The target is a ribokinase from Ktedonobacterales, possibly a single domain of it.

Target sequence: MSRQPDFLTLGHVTRDVQADGSFTLGGTVTFAAQTAYHLGLAVAVVTCADAEVARLLLEALPGIALQICPSPQTTTFANRYHEGFRTQYLYERAVDIVETDIPWIGVTALALFSLVL

Starting minibinder sequence: PRPKRHLGGDYLSPSPNMSPEERRDRALQILNDAIGILEQAIARAEPGSPFHRAATAAVARARQMIEEVRAGGMTEAQVLDSLDDIADELRDAR

Predicted starting complex, target first:
């Protein structure tokens, strides 16, 4: 049974590479989606990512409807710190989310739009 | 070589090396995001409805929790528990 979302958010999920070479999944889209989910809303996310990140998102965000556009790369940042400042370096960028990726039939309520480059 | 995955919990789990200050900032981010979502819901709700009143009260509670987190009196886990309580109240008001 298909549920219509109360809250739709769009943006790139990210790999956020840590100093030890590991990564966490990030992006304002995933943070906003999880917050809306905790508020009891029916949530959908539209993003673009590679197959590895797509699988990880499905595992990480149970209960959130994911529309993941296949992309050869996932948007990937690494952080470097020097003199108390954090600098983010963009290593990879996913393909842009396009209008045809947006499920108009499923949107019944608020949308928080976020695009990470 | 590709970065190795680091996973955990509901909010794509914080790094195990996250400082207390970083954890506090995460809790504040959660609350600020919740307020933004609730304010959009308030703007679309019928003024005076039970849902409008519940969402308005939820914003006030979230702002109070921001002060408690800043004072060191509230953890991220407690924030999430409070959001679950807010979600129950919103559901009951629909």
């Amino acid at each position: 049974m298909s549920r219509q979302p109360d809250f739709l958010t769009l943006g790139h999920v990210t790999r956020d590479v840590q100093a030890d070479g590991s990564f966490t999944l990030g992006g304002t889209v995933t943070f906003a989606a999880q917050t809306a989910y905790h508020l009891g809303l029916a949530v959908a996310v539209v993003t673009c990512a590679d197959a590895e990140v797509a699988r990880l998102l499905l595992e990480a965000l149970p209960g959130i409807a994911l529309q993941i556009c296949p992309s050869p790369q996932t948007t990937t940042f690494a952080n470097r710190y020097h003199e108390g400042f954090r600098t983010q370096y963009l290593y990879e960028r996913a393909v842009d989310i396009v209008e045809t990726d947006i499920p108009w039939i499923g949107v019944t309520a608020l949308a928080l739009f976020s695009l990470v480059l | 070589p590709r970065p190795k995955r680091h996973l955990g919990g509901d909010y794509l789990s914080p790094s195990p090396n996250m400082s207390p200050e970083e954890r506090r900032d995460r809790a504040l981010q959660i609350l600020n995001d919740a307020i933004g979502i609730l304010e959009q819901a308030i703007a679309r709700a019928e003024p005076g409805s039970p849902f409008h009143r519940a969402a308005t009260a939820a914003v006030a509670r979230a702002r109070q929790m921001i002060e408690e987190v800043r004072a060191g009196g509230m953890t991220e886990a407690q924030v999430l528990d409070s959001l679950d309580d807010i979600a129950d109240e919103l559901r009951d008001a629909r």

All structures and outcomes described here are predicted by a model, and none is measured in an experiment.

The first mutant makes two swaps in binder loops, R2I and R94Y. In the starting design, which serves as the reference, R2 forms a salt bridge with target D50 while lying near the like-charged target R15, and R94 grazes target L41. The calculation strongly disfavors the pair. Neither new side chain holds a steady contact, although binder N17 gains a hydrogen bond to target D20. Losing the salt bridge may be costly, but the two effects cannot be separated.

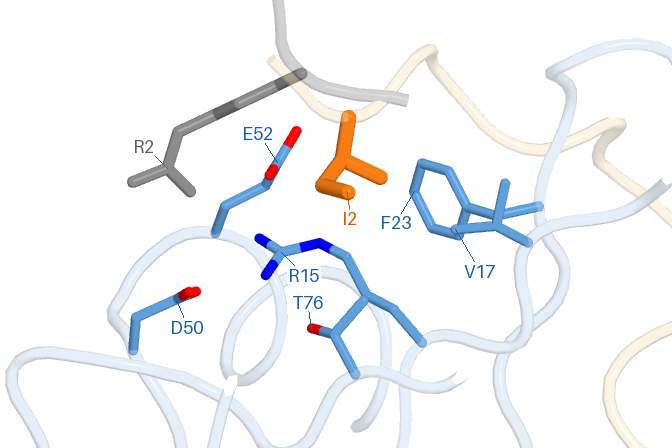
R2I near target R15, V17 and D50, with the old side chain in gray, the new one in orange and target residues in blue. In every panel, a dashed line is a polar contact in that particular model; a bond that most other predictions lack is treated as absent in the text.

Y11H and S15N alter the binder's N-terminal loop. Y11 lies against target F31, Q34 and T35, with hydrogen bonds to the latter two, while S15 only brushes target Q18. This mutant is strongly favored and becomes the reference. The pose shifts: H11 now meets target F23, L25 and L56 and forms a backbone-to-backbone hydrogen bond with L25, and N15 hydrogen-bonds to target S22. Together the swaps appear to fasten the loop along a target strand, though neither can be credited alone.

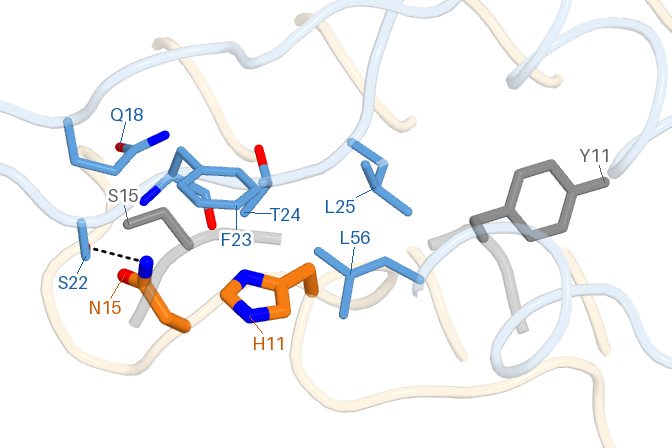
Y11H and S15N with target S22, F23, L25 and L56, the old binder overlaid on the new pose.

The next mutant combines H11N, at that strand contact, with E22Q in the binder's first helix, where E22 rests against target Y81. It is heavily disfavored, and the model cannot place it with confidence. Asparagine may lack the ring surface that histidine offers to target F23 and L25, but E22Q could also contribute.

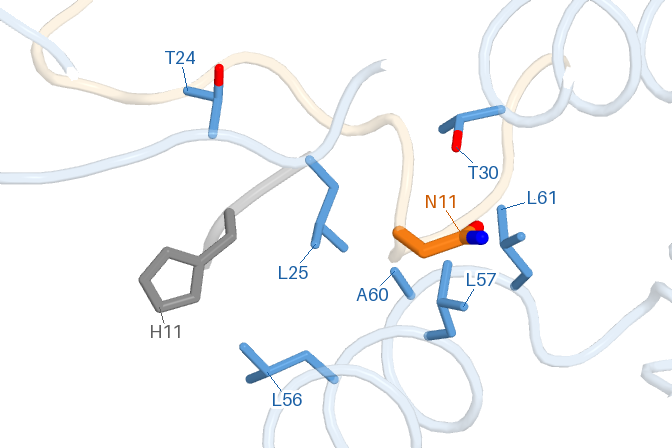
H11N overlaid on the earlier pose, near target T24, L25 and L56.

D33Y and L38V both fall in the first helix, where D33 touches target T35 and L38 touches target L39. The calculation is essentially indifferent, so the reference stays. Y33 spreads across target F31, A32 and T35, and V38 retains the L39 contact. Either the wider contact adds little, or the smaller valine offsets its benefit.

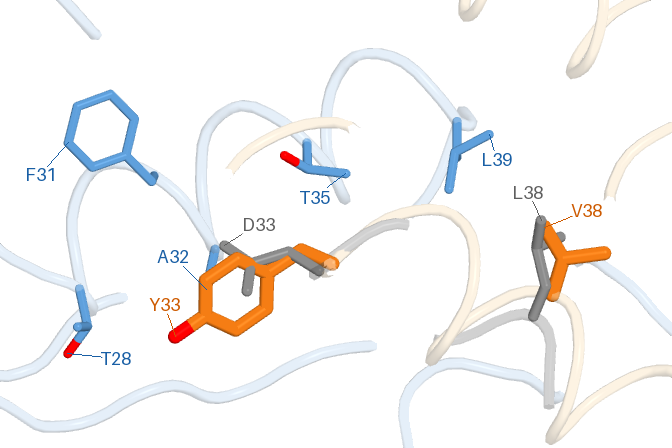
D33Y and L38V with target F31, A32, T35 and L39.

In the same helix, E22A shortens the side chain lying against target Y81, and A41D adds a charge where alanine skims target F113. The outcome is about level with the reference. A22 still reaches Y81, while D41 has no lasting partner. The negative charge at position 22 thus seems dispensable, which points tentatively to H11N as the cause of the earlier setback.

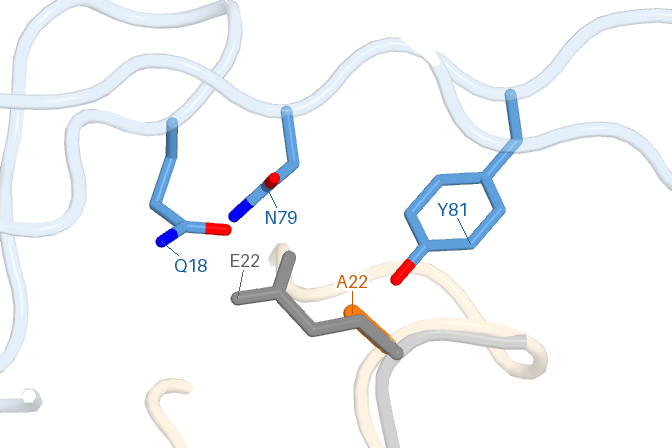
E22A near target Q18, N79 and Y81.

I86Y replaces a residue of the binder's third helix that only lightly touches target L39. This single swap is strongly disfavored. Y86 makes fuller contact with L39, and binder D33 and I37 gain contacts with target A32 and T35, so the contacts do not explain the loss. A bulky, polar-tipped ring may fit poorly among the binder's own helices.

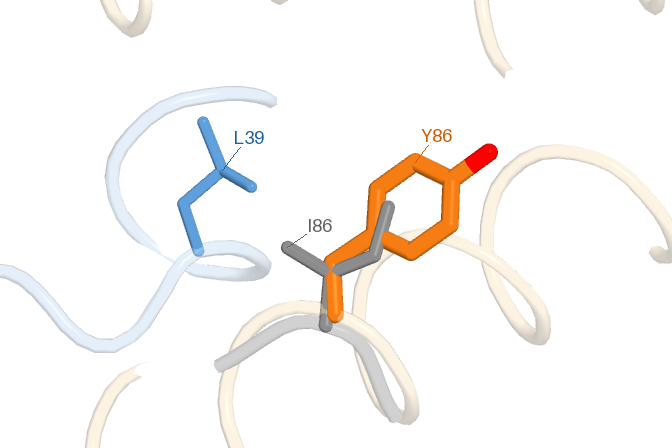
I86Y beside target L39.

L80W enlarges another third-helix residue, one that leans on target H38. The calculation shows no real preference, and leucine is kept. W80 covers target Q34 and T35 as well as H38. This fairly polar surface apparently has room for a large ring but offers little reward for covering it.

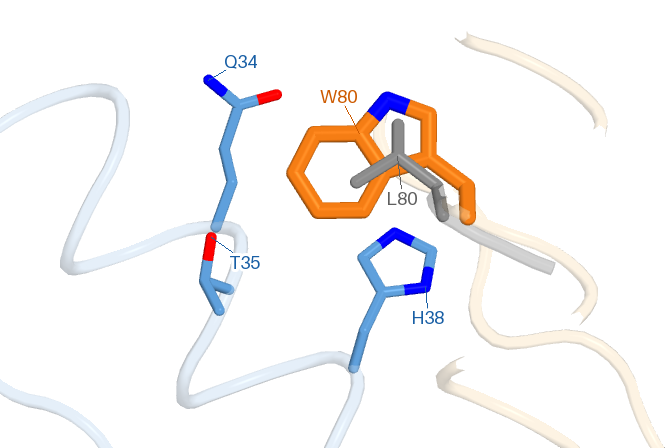
L80W with target Q34, T35 and H38.

D33H changes only the first-helix aspartate that touches target T35. The mutant is favored and becomes the reference, carrying H11 and N15 with it. H33 contacts target F31, A32 and T35, and binder I30 gains a hydrogen bond to T35 involving the backbone. A compact, largely neutral ring plausibly suits this uncharged patch better than a carboxylate. Tyrosine reaches the same three residues without a gain, so either ring size matters or the accompanying L38V masks a benefit.

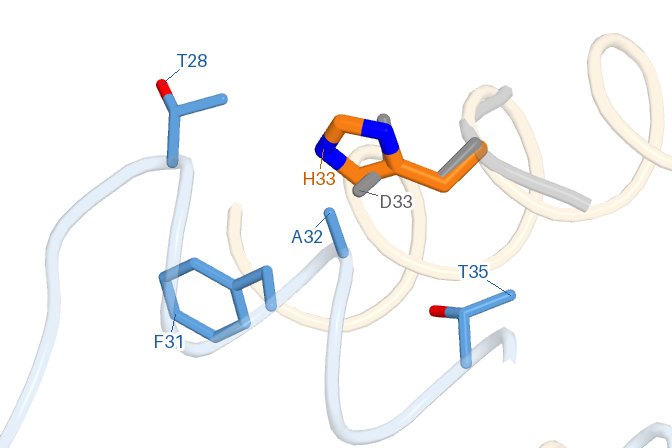
D33H with target T28, F31, A32 and T35.

R94V alters the binder's C-terminal residue, which in the current reference hydrogen-bonds to the backbone of target S114 and lies against target L117. The swap is neither favored nor disfavored. V94 merely grazes target L115, while binder A41 and F51 pick up contacts with target F113. The arginine's contacts appear to be minor or easily replaced.

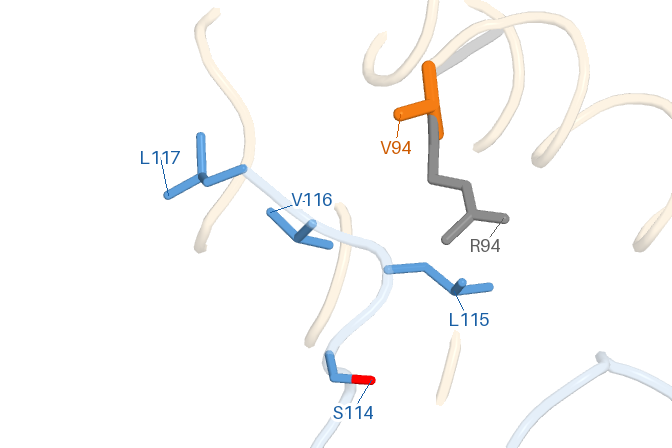
R94V near target S114, L115, V116 and L117.

L7V shortens a loop residue nestled against target Q34, Y37 and L61, and R26Y replaces a first-helix residue lying on target F31. The calculation comes out strongly against this mutant. Y26 keeps the F31 contact, but V7 has no steady partner and the pose shifts. Binder R5 leaves target Y37, H11 leaves target F23, and G8 loses its backbone hydrogen bond with target A60. Leucine's reach may be needed to anchor the loop, although R26Y could share the blame.

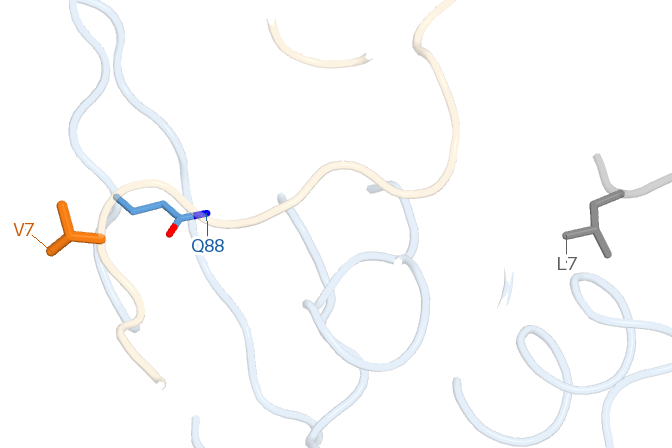
L7V with target Q88, the old binder overlaid on the new pose.

M18Q and I30R make two hydrophobic binder positions polar. Loop residue M18 touches target T24, and first-helix I30 sits against target F31 and T35, with its hydrogen bond to T35. The pair is disfavored. Q18 only brushes the target, and R30 keeps F31 but trades T35 for a hydrogen bond to target Q34. The hydrogen bonds from binder G8 to target A60 and from binder N15 to target S22 also disappear. The new polar contacts, including a salt bridge between binder D25 and target R86, apparently fail to compensate.

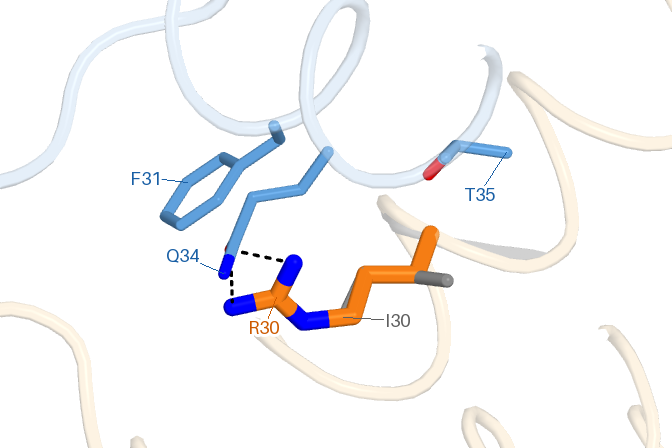
I30R with target F31, Q34 and T35.

L90K puts a charge on a third-helix position that has only slight contact with target L115. The swap is strongly disfavored, and no reliable binding arrangement emerges. With so little direct contact to lose, a likely explanation is that leucine supports the binder's fold or a nonpolar environment that lysine disrupts.

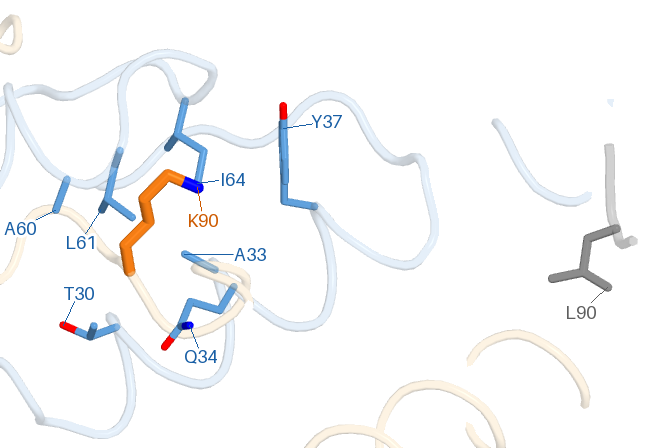
L90K overlaid on the earlier pose, with target T30, Q34, Y37 and L61.

S13N and A87L enlarge two small binder residues: S13 in the loop, which skims target T24, and A87 in the third helix, which touches target L39. The calculation weighs heavily against the combination and leaves its placement uncertain. Leucine may crowd L39, or asparagine may disturb the loop beside the target strand.

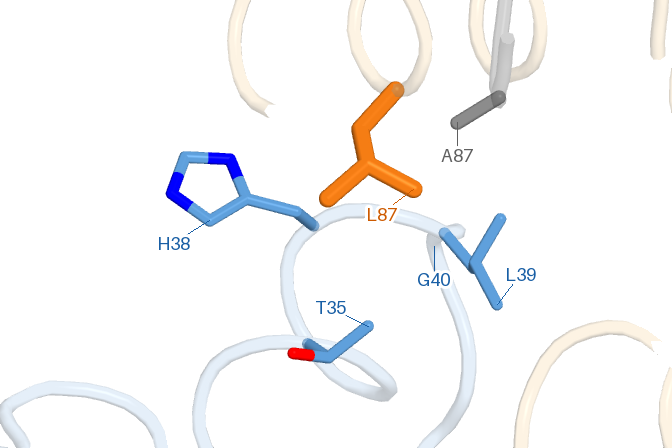
A87L near target T35, H38, L39 and G40.

R5F and R94H replace an arginine near each end of the binder. R5 contacts target Y37, H38 and G40, and R94 contacts target S114 and L117. The mutant comes out roughly even with the reference and is not retained. F5 reaches target Q34, Y37, L61, P62 and I64, while H94 lies along target L115 to L117 with hydrogen bonds to their backbone at V116 and L117. However, binder L7 loses target Y37, G8 loses its bond to target A60, and H11 loses target F23. The gains and losses may cancel.

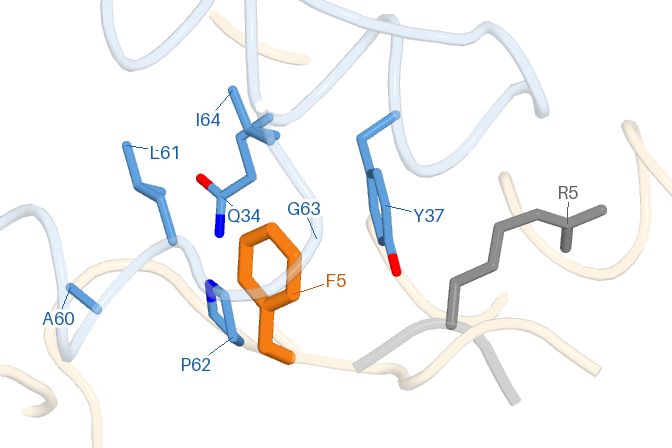
R5F with target Q34, Y37, L61, P62 and I64, the old binder overlaid on the new pose.

E76L changes a third-helix residue that brushes target Q34, and R94W replaces the terminal arginine at target S114 and L117. This pair is strongly disfavored. L76 finds no steady partner, W94 lands on target L110, and the pose shifts, separating binder L7 from target Q34 and L61 and binder R5 from target Y37. Both mutants with a large aromatic at position 94 fare poorly, unlike those with valine or histidine, but each carries a second swap, so size is only a possible cause.

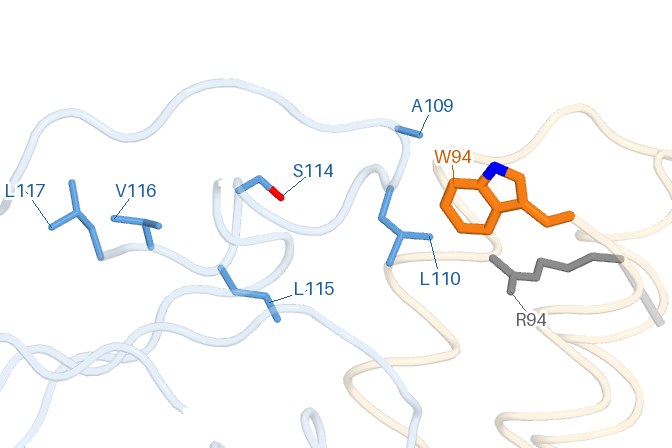
R94W near target L110 and S114 to L117.

D25S shortens a first-helix residue that both touches and hydrogen-bonds to target Y81. The calculation registers little change, and the reference stands. S25 retains only a glancing contact, while binder A41, F51 and L90 gain contacts with target F113. The bond to Y81 seems nonessential.

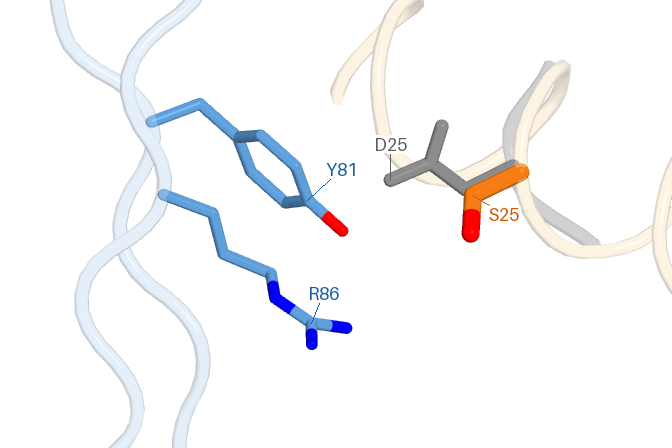
D25S near target Y81 and R86.

The best design overall carries Y11H, S15N and D33H. It is strongly favored over the starting design, and its interface is predicted with confidence.

Final minibinder sequence: PRPKRHLGGDHLSPNPNMSPEERRDRALQILNHAIGILEQAIARAEPGSPFHRAATAAVARARQMIEEVRAGGMTEAQVLDSLDDIADELRDAR

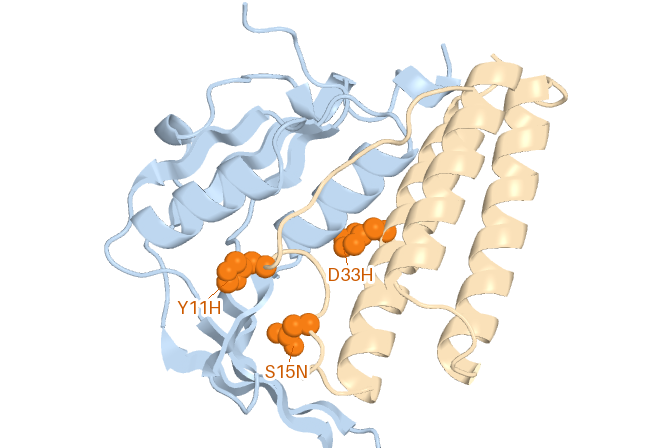
The final complex, with the target in pale blue, the binder in pale orange and the side chains that differ from the start as orange spheres.

For this target, the predictions favor a binder that combines an anchored loop with close helical packing. In the loop, they favor H11 against target F23 and L25 together with N15 hydrogen-bonded to target S22, and apparently a full-length leucine at position 7 against target Q34, Y37 and L61, beside the backbone bond from binder G8 to target A60. In the helices, they favor histidine over aspartate at position 33, facing target F31, A32 and T35. The preferred design also keeps nonpolar side chains at binder positions 30, 37, 38, 83, 86 and 87, covering the target helix from F31 to L39.

Binder positions 22, 25 and 80 appear more tolerant, as does 94 for modest side chains. The predictions argue against tyrosine at 86 and lysine at 90 and, less certainly because the swaps come in pairs, against smaller residues at 7 and 11, polar replacements at 18 and 30, and added bulk at 13, 87 or 94. Extra contact alone is not reliably favored, particularly when the loop loses its hold on the target.